# A nanobody against Cx9C motif-containing protein 4

Let's begin with an aspartate. It sits on a helix of Cx9C motif-containing protein 4, from the moss Physcomitrium patens, and both CDR1 and CDR3 of our starting nanobody reach for it. All the structures and binding changes we'll discuss come from a computer model judging predicted interfaces, and none has been measured.

Here is the target: MPVVKEPCKQQACDIQSCLTKNAFNPERCLQAILNLQKCCDACDNKSTHCASVKPLLQQITKKAKVS

And here is the starting nanobody: QVQLVESGGGLVQAGDSLRLSCAASGRTSSLKAMAWFRQAPGKEREFVAAIELDGGSTYYADSVRGRFTISKDNAKNTVNLRMNSLKSEDTAIYYCAATYVAGLRLVSKAENYNYWGQGTQVTVSS

Structure prediction before any mutation:
């Protein structure tokens, strides 16, 4: 049986769905992004969607420290 | 994949001190902050204090500033809350929580926490 490719695809889809509903504001979608980070930890970053989570979290965190 | 275990709750008198501890285990390397929240009967869960795991920056709710101190023990993956000058208003279940984000605006919001302990009761009488 082949292993599941892209184990975090659902979490990535959830982020896109959230962005569509929230004027493409990633700060309003932090929950979905955190769910992706959690999935990526569980699979040792073995999903292509995991490459984007750290830069995105860093961007959101940087804005939180300025305000 | 992260487990949080609180300890140290109990019954004390107004004016007393109490120390809560939270031990984190599992896949903790991506976590950026840990915090304490509390919930009194009939009220919503409220932020108490948070500490960033990188650098140790601390944040406090106004209701506890000057009375409570959050600290971390890096060797043990443990976060402590020292509670001095306890008041009856501090009576609540205290929850330890952990998150992948940092910064006051984010760490003060319960919805940003992926991991929660079971809670420990603190009761402050008269």
């Amino acid at each position: 049986m082949p292993v599941v490719k892209e184990p975090c695809k659902q979490q990535a889809c959830d982020i896109q769905s959230c962005l569509t509903k929230n004027a493409f504001n990633p700060e309003r979608c932090l929950q979905a992004i955190l769910n992706l980070q959690k999935c990526c930890d569980a699979c040792d970053n073995k999903s292509t969607h995991c490459a984007s989570v750290k830069p995105l979290l860093q961007q959101i965190t940087k804005k939180a420290k300025v305000s | 994949q992260v487990q949080l275990v609180e300890s140290g709750g109990g019954l004390v008198q107004a004016g007393d001190s109490l120390r809560l501890s939270c031990a984190a285990s599992g896949r903790t390397s991506s976590l950026k902050a840990m915090a304490w929240f509390r919930q009194a009967p009939g009220k919503e869960r409220e932020f108490v204090a948070a500490i960033e795991l990188d650098g140790g920056s601390t944040y406090y709710a106004d209701s506890v500033r000057g009375r409570f101190t959050i600290s971390k023990d890096n060797a043990k993956n443990t976060v402590n809350l020292r509670m001095n000058s306890l008041k009856s208003e501090d009576t609540a279940i205290y929850y330890c929580a952990a998150t992948y984000v940092a910064g006051l605006r984010l760490v003060s919001k319960a919805e940003n926490y992926n991991y929660w302990g079971q809670g420990t009761q603190v009761t402050v009488s008269s």

Numbering runs sequentially along each chain, with no antibody scheme. Our aspartate is the target's D41, which takes hydrogen bonds from the binder's S30 and Y100. The mostly helical site also offers hydrophobic side chains, such as L30, L34 and I60, and several lysines. Every substitution is in the binder, and each mutant is built from, and compared with, the best design so far.

## CDR3 and the helical face

We start with G103->A, in CDR3, where the glycine only grazes the target's K65. The mutant ranks higher, and we keep it. Alanine now packs against K65. A lysine has a long hydrocarbon stem beneath its charge, which probably makes a good resting place for a methyl group.

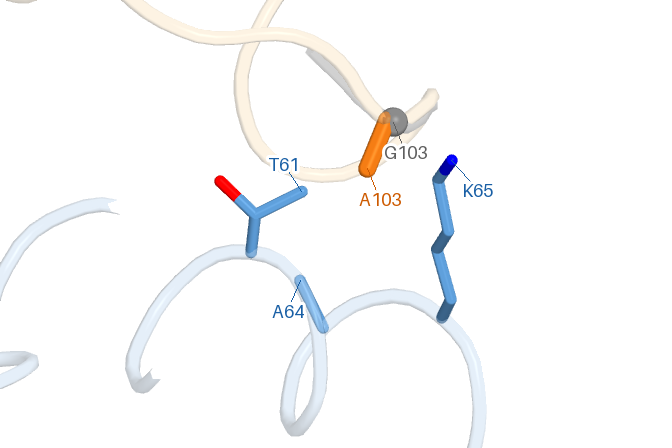
G103->A near the target's T61, A64 and K65, with the old side chain gray, the new one orange and target residues blue. The close-ups each come from a single predicted structure, whose polar contacts are dashed; the discussion ignores those that don't recur across predictions.

Near the end of CDR3, N114->V replaces an asparagine that brushes the target's L34, N35 and K38. Predicted affinity is essentially unchanged, so asparagine stays for now. Valine packs on L34 and K38, but the binder's Q1 loses its packing on K38, and the two effects may cancel.

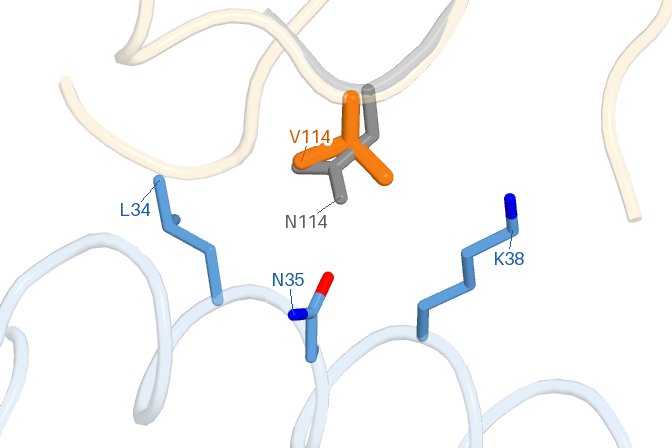
N114->V beside the target's L34, N35 and K38.

Now consider S30->H/Y100->D/R105->L/N114->F. S30 and Y100 both hydrogen-bond to the target's D41, and Y100 also lies across L34, Q37 and K38. R105 pairs with the target's E27 and packs on A64, while N114 makes only glancing contact. This mutant ranks far lower, and the model cannot place it with confidence. Trading an aromatic ring for a negative charge beside D41 is a plausible cause, though we can't separate it from the other substitutions.

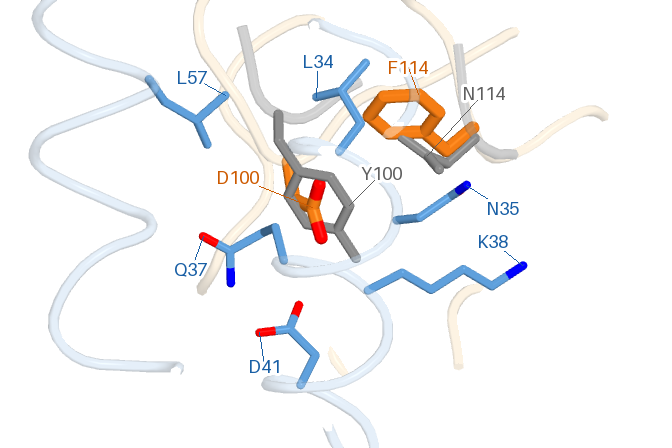
Y100->D and N114->F laid onto the earlier pose, with the target's L34, N35, Q37, K38, D41 and L57.

S30->G/Y100->G/N112->D/Y115->P changes those same partners of D41. It also replaces N112, which packs on the target's L30 and hydrogen-bonds to Q31, and Y115, which rests on K38. Predicted affinity decreases sharply, and no reliable pose emerges. The glycines remove interacting side chains and proline constrains the backbone, so the damage may well be shared.

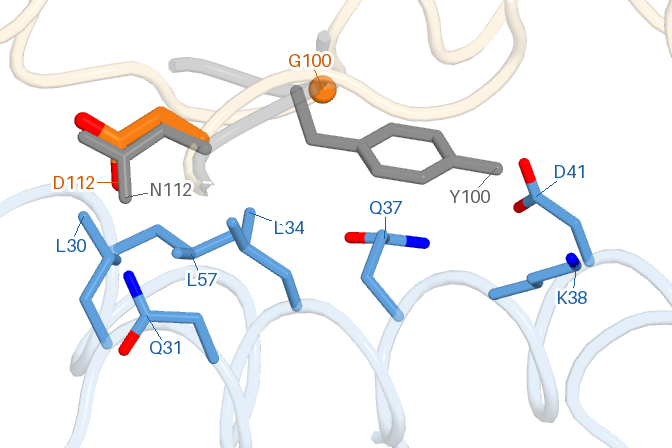
Y100->G and N112->D laid onto the earlier pose, with the target's L30, Q31, L34, Q37, K38, D41 and L57.

What about A102->P? This CDR3 alanine has just a light touch on the target's T61. The substitution is predicted to impair binding severely, leaving no trustworthy complex to inspect. So little contact is at stake that I suspect the backbone: proline removes an amide hydrogen and restricts the shapes a loop can take.

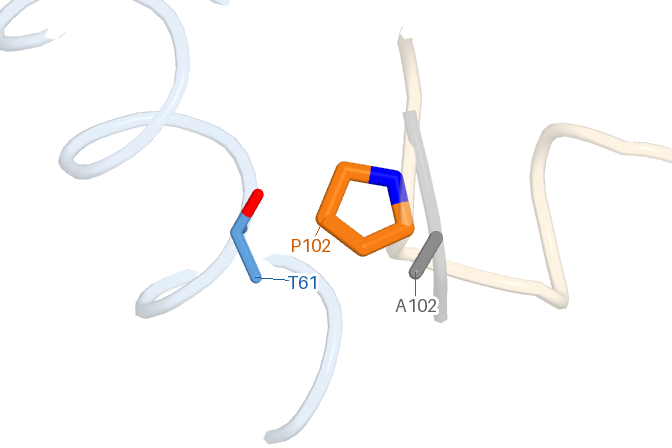
A102->P next to the target's T61.

## CDR1, CDR2 and the charged patches

Next comes M34->I/G55->S/S57->E/N114->V. The binder's M34, in CDR1, and its G55 and S57, in CDR2, have no steady contact with the target, while N114 skims L34, N35 and K38. Predicted affinity increases, and all four substitutions are carried forward.

Valine packs on the target's L34, and its backbone hydrogen-bonds to K38. The other new residues remain out of contact. Elsewhere, the binder's S30 gains a hydrogen bond to K54 and its E52 a salt bridge to K65, while Q1, R27 and R105 give up some contacts. Valine made no difference alone, so the others probably contribute, perhaps by repositioning the loops, but we can't credit any one of them.

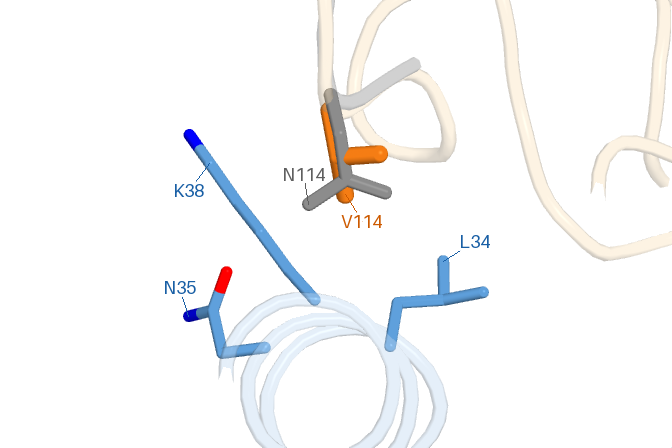
N114->V, one of this mutant's substitutions, with the target's L34, N35 and K38.

With Y100->H, we change only the tyrosine that spans the target's L34, Q37, K38 and D41. This is expected to reduce affinity. Histidine keeps the hydrogen bond to D41 and the packing on L34 and Q37, but no longer packs on K38 or D41. The binder's S30 also loses K54, and new contacts from R27, N112 and Y115 don't compensate. The breadth of the tyrosine seems to matter beyond its hydrogen bond.

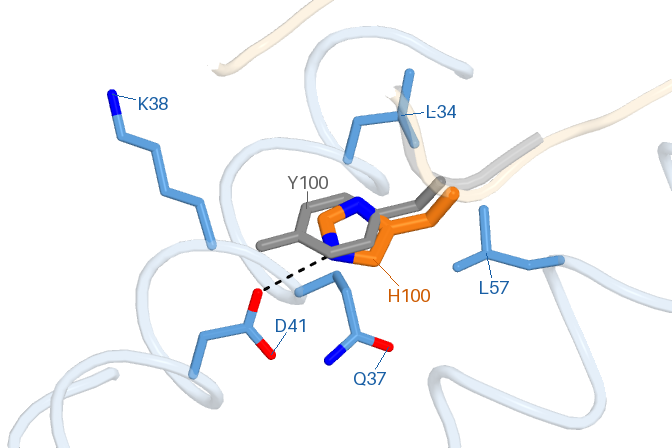
Y100->H among the target's L34, Q37, K38, D41 and L57.

In CDR1, R27->P takes an arginine that forms a salt bridge with the target's D44. The mutant ranks about level with the best design so far, and we retain arginine. Proline only grazes D41, and the binder's L106 slips off the target's L30. That salt bridge is apparently dispensable, as ion pairs at the watery edge of an interface often are.

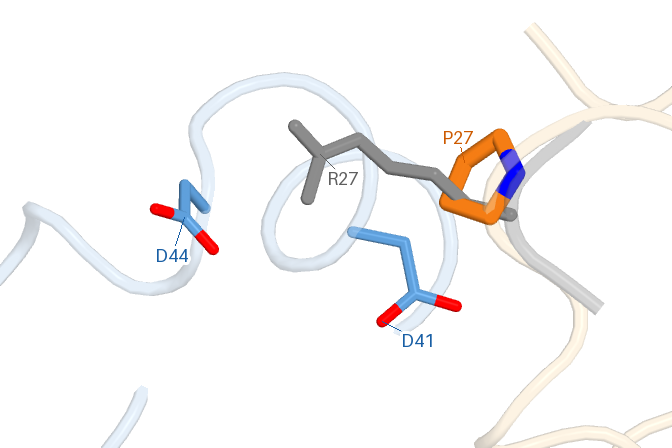
R27->P near the target's D41 and D44.

## The start of CDR3 and its neighbours

A103->N returns us to the alanine that packs on the target's K65. Predicted affinity decreases steeply, and the model finds no convincing pose. Alanine ranks above both glycine and asparagine here, which suggests room for a methyl group and little tolerance for a larger, polar amide.

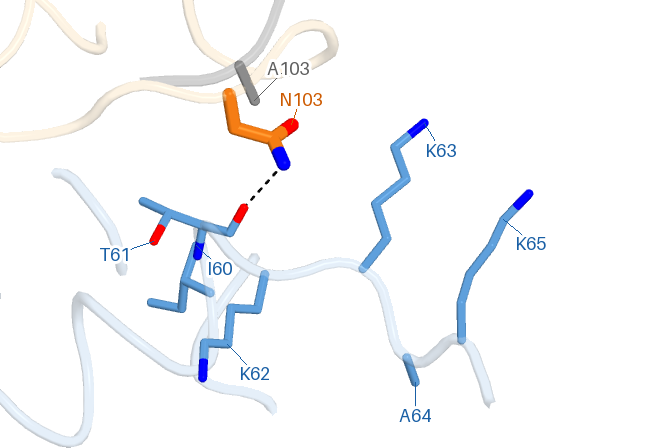
A103->N beside the target's I60, T61, K62, K63, A64 and K65.

T99->Q alters a threonine that has only a faint contact with the target's L34. It is expected to reduce affinity greatly, and again the complex can't be modelled with confidence. That faint contact hardly explains the result. The threonine may instead support the shape of CDR3.

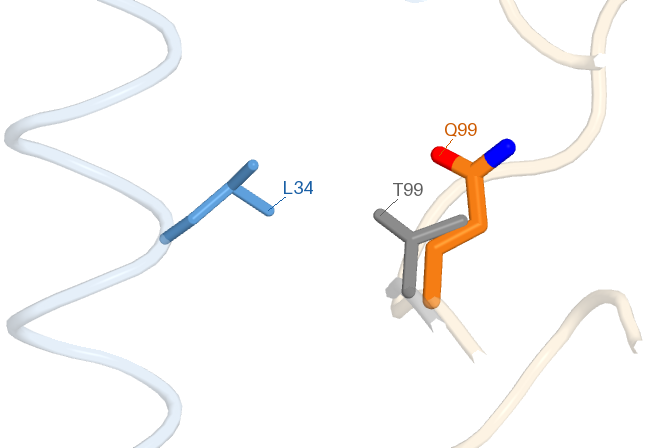
T99->Q near the target's L34.

Two positions along is V101->Q, where valine packs on the target's L30. This mutant ranks much lower and has no dependable pose. The surroundings are largely hydrophobic, so glutamine would probably have to give up water without finding hydrogen-bond partners in return.

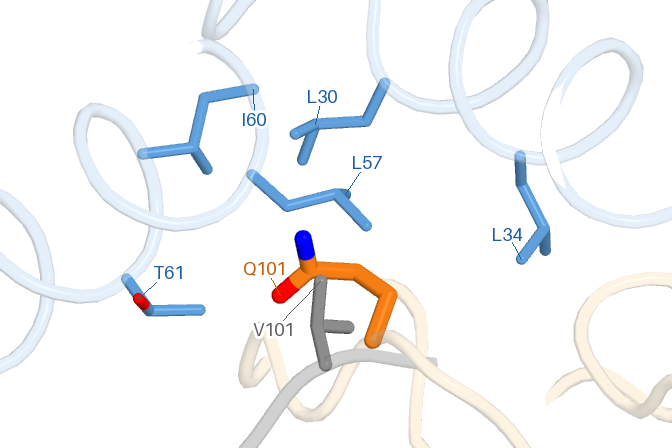
V101->Q among the target's L30, L34, L57, I60 and T61.

Now take E52->D/A102->S/A103->G/A110->D. E52 forms a salt bridge with the target's K65, A103 packs on that lysine, A102 brushes T61, and A110 has no lasting contact. The combination is predicted to impair binding. D52 preserves the salt bridge, S102 and G103 touch the target only lightly, and D110 stays clear. The binder's V101 gains packing on the target's L57, while S30 loses K54. Removing the methyl at 103 is a likely contributor, given its earlier benefit, but this mutant doesn't isolate it.

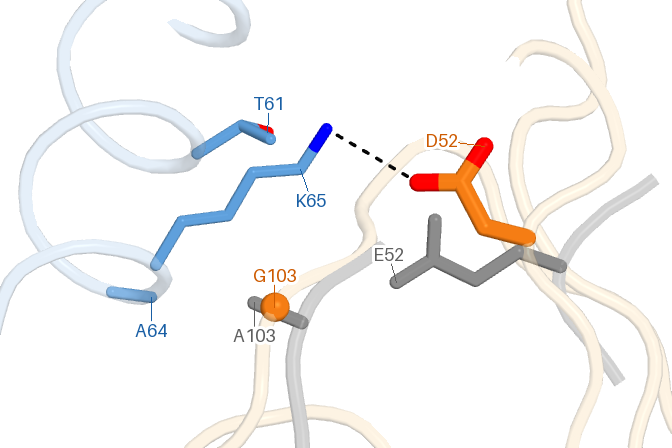
A103->G and E52->D with the target's T61, A64 and K65.

Over in CDR1, S30->Q lengthens a side chain that hydrogen-bonds to both D41 and K54 of the target. Predicted affinity decreases. Glutamine holds K54 but lets go of D41, and added contacts from the binder's R27 and N112 don't make up for it. Serine's short hydroxyl, able to donate and accept, seems better placed between an acid and a base.

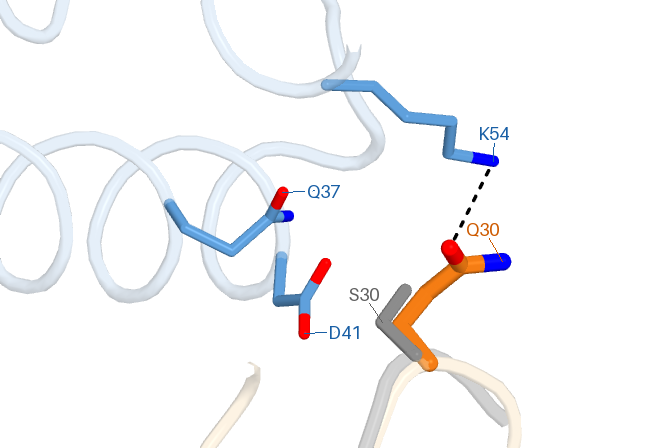
S30->Q with the target's Q37, D41 and K54.

## The base of CDR3

T99->I offers another replacement for the threonine that skims the target's L34. It ranks far below the best design so far. Isoleucine makes no steady contact. The binder's V114 comes off L34 and S30 loses K54, although V101 picks up L57. With both a polar and a hydrophobic replacement faring badly, the loop may depend on threonine's small size or its particular hydroxyl geometry.

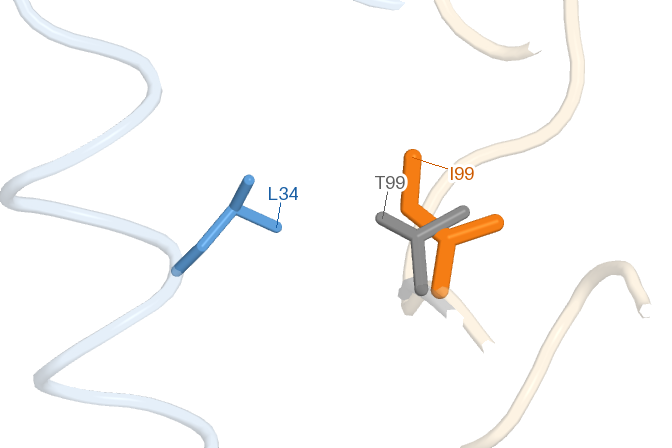
T99->I near the target's L34.

Y113->A trims a CDR3 tyrosine that has no steady contact with the target. Predicted affinity increases substantially, and this becomes the best design so far. Alanine doesn't touch the target either, but other binder residues gain: V101 packs on L57, N112 packs on L30, and R27 hydrogen-bonds to the backbone of D41. Removing the ring may let CDR3 settle more comfortably. Each of those contacts also appears in lower-ranking mutants, however, so individually they don't explain the gain.

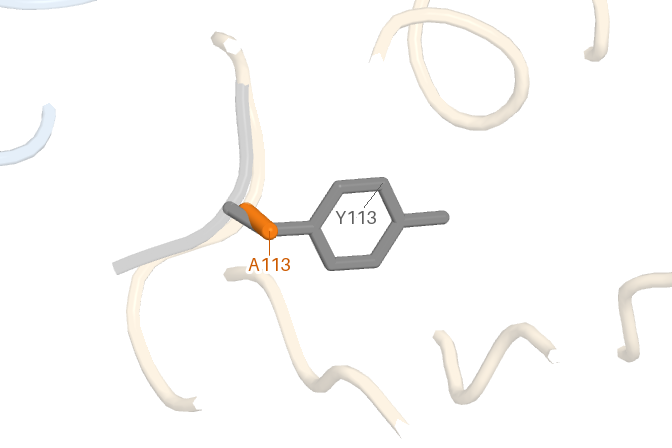
Y113->A, with no target residue close enough to be drawn.

From there we try E52->S/A102->T/R105->S/V114->A. E52 pairs with the target's K65, A102 grazes T61, R105 packs on and hydrogen-bonds to S67, and V114 packs on L34 and K38. Together the substitutions are predicted to impair binding heavily. T102 finds a hydrogen bond to K65, but S52 loses contact, S105 merely brushes A64, and A114 has only a backbone hydrogen bond to K38. The binder's V101 also leaves the target's L30 and L57, and S30 leaves K54. These losses probably add up.

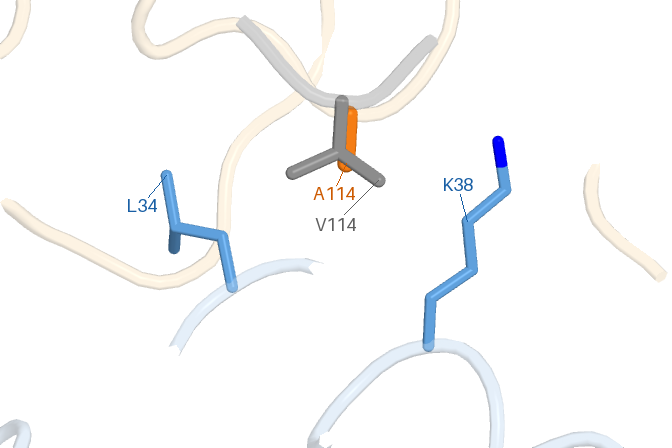
V114->A, one of this mutant's substitutions, with the target's L34 and K38.

V114->A by itself removes the branches that lie on the target's L34 and K38. The mutant ranks lower, though less drastically than the combination. Alanine makes the backbone hydrogen bond to K38 without the packing. The binder's V101 again loses L30 and L57, while R105 gains A64. Since asparagine and valine ranked alike earlier, this position may simply need more bulk than alanine supplies, perhaps to help seat the loop.

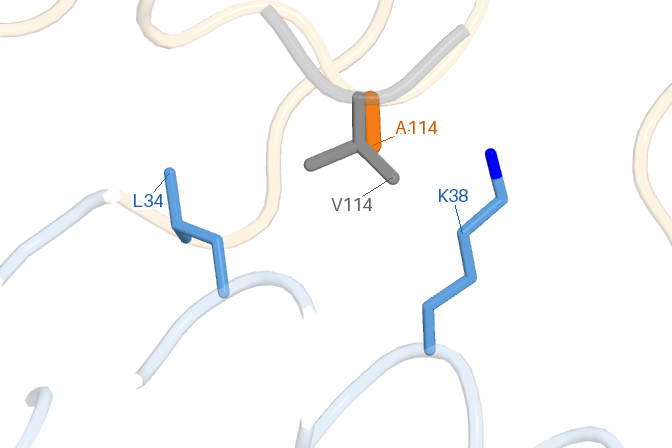
V114->A alone, beside the target's L34 and K38.

## The whole interface

The best design overall carries M34->I/G55->S/S57->E/G103->A/Y113->A/N114->V. It ranks far higher than the starting nanobody, and its interface is predicted with confidence.

Its sequence is: QVQLVESGGGLVQAGDSLRLSCAASGRTSSLKAIAWFRQAPGKEREFVAAIELDSGETYYADSVRGRFTISKDNAKNTVNLRMNSLKSEDTAIYYCAATYVAALRLVSKAENAVYWGQGTQVTVSS

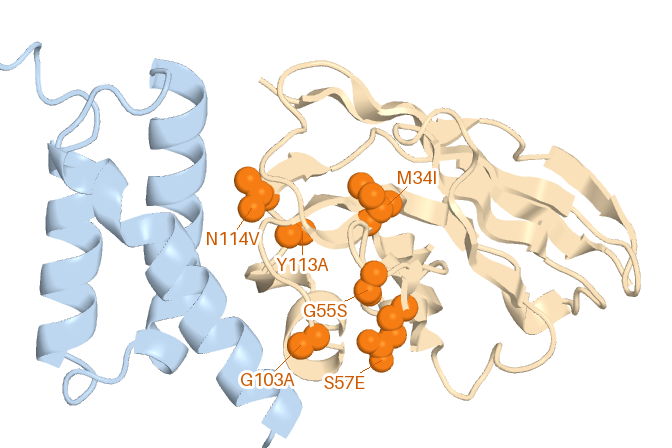
The whole final complex, with the target pale blue, the binder pale orange and the side chains that differ from the start as orange spheres.

So what does this target want? Around its D41, the predictions favor a broad tyrosine at binder position 100, lying across L34, Q37 and K38, and a short hydroxyl at 30, linking D41 to K54. On its hydrophobic patch they favor valine at 101, against L30 and L57. The binder's L106 packs on L30, I60 and A64, though it is never varied.

The target's lysines offer packing surface as well as charge. The predictions favor a small methyl at binder position 103 against K65, and valine over alanine at 114 against L34 and K38. The binder's E52, R105, N112 and Y115 add contacts whose individual worth remains untested, while the salt bridge from R27 appears optional.

Within CDR3, the predictions favor threonine at 99 and alanine over tyrosine at 113, although neither position makes much contact. They argue against proline at 102, polar amides at 101 or 103, a smaller ring at 100, and bulkier replacements at 30 or 99.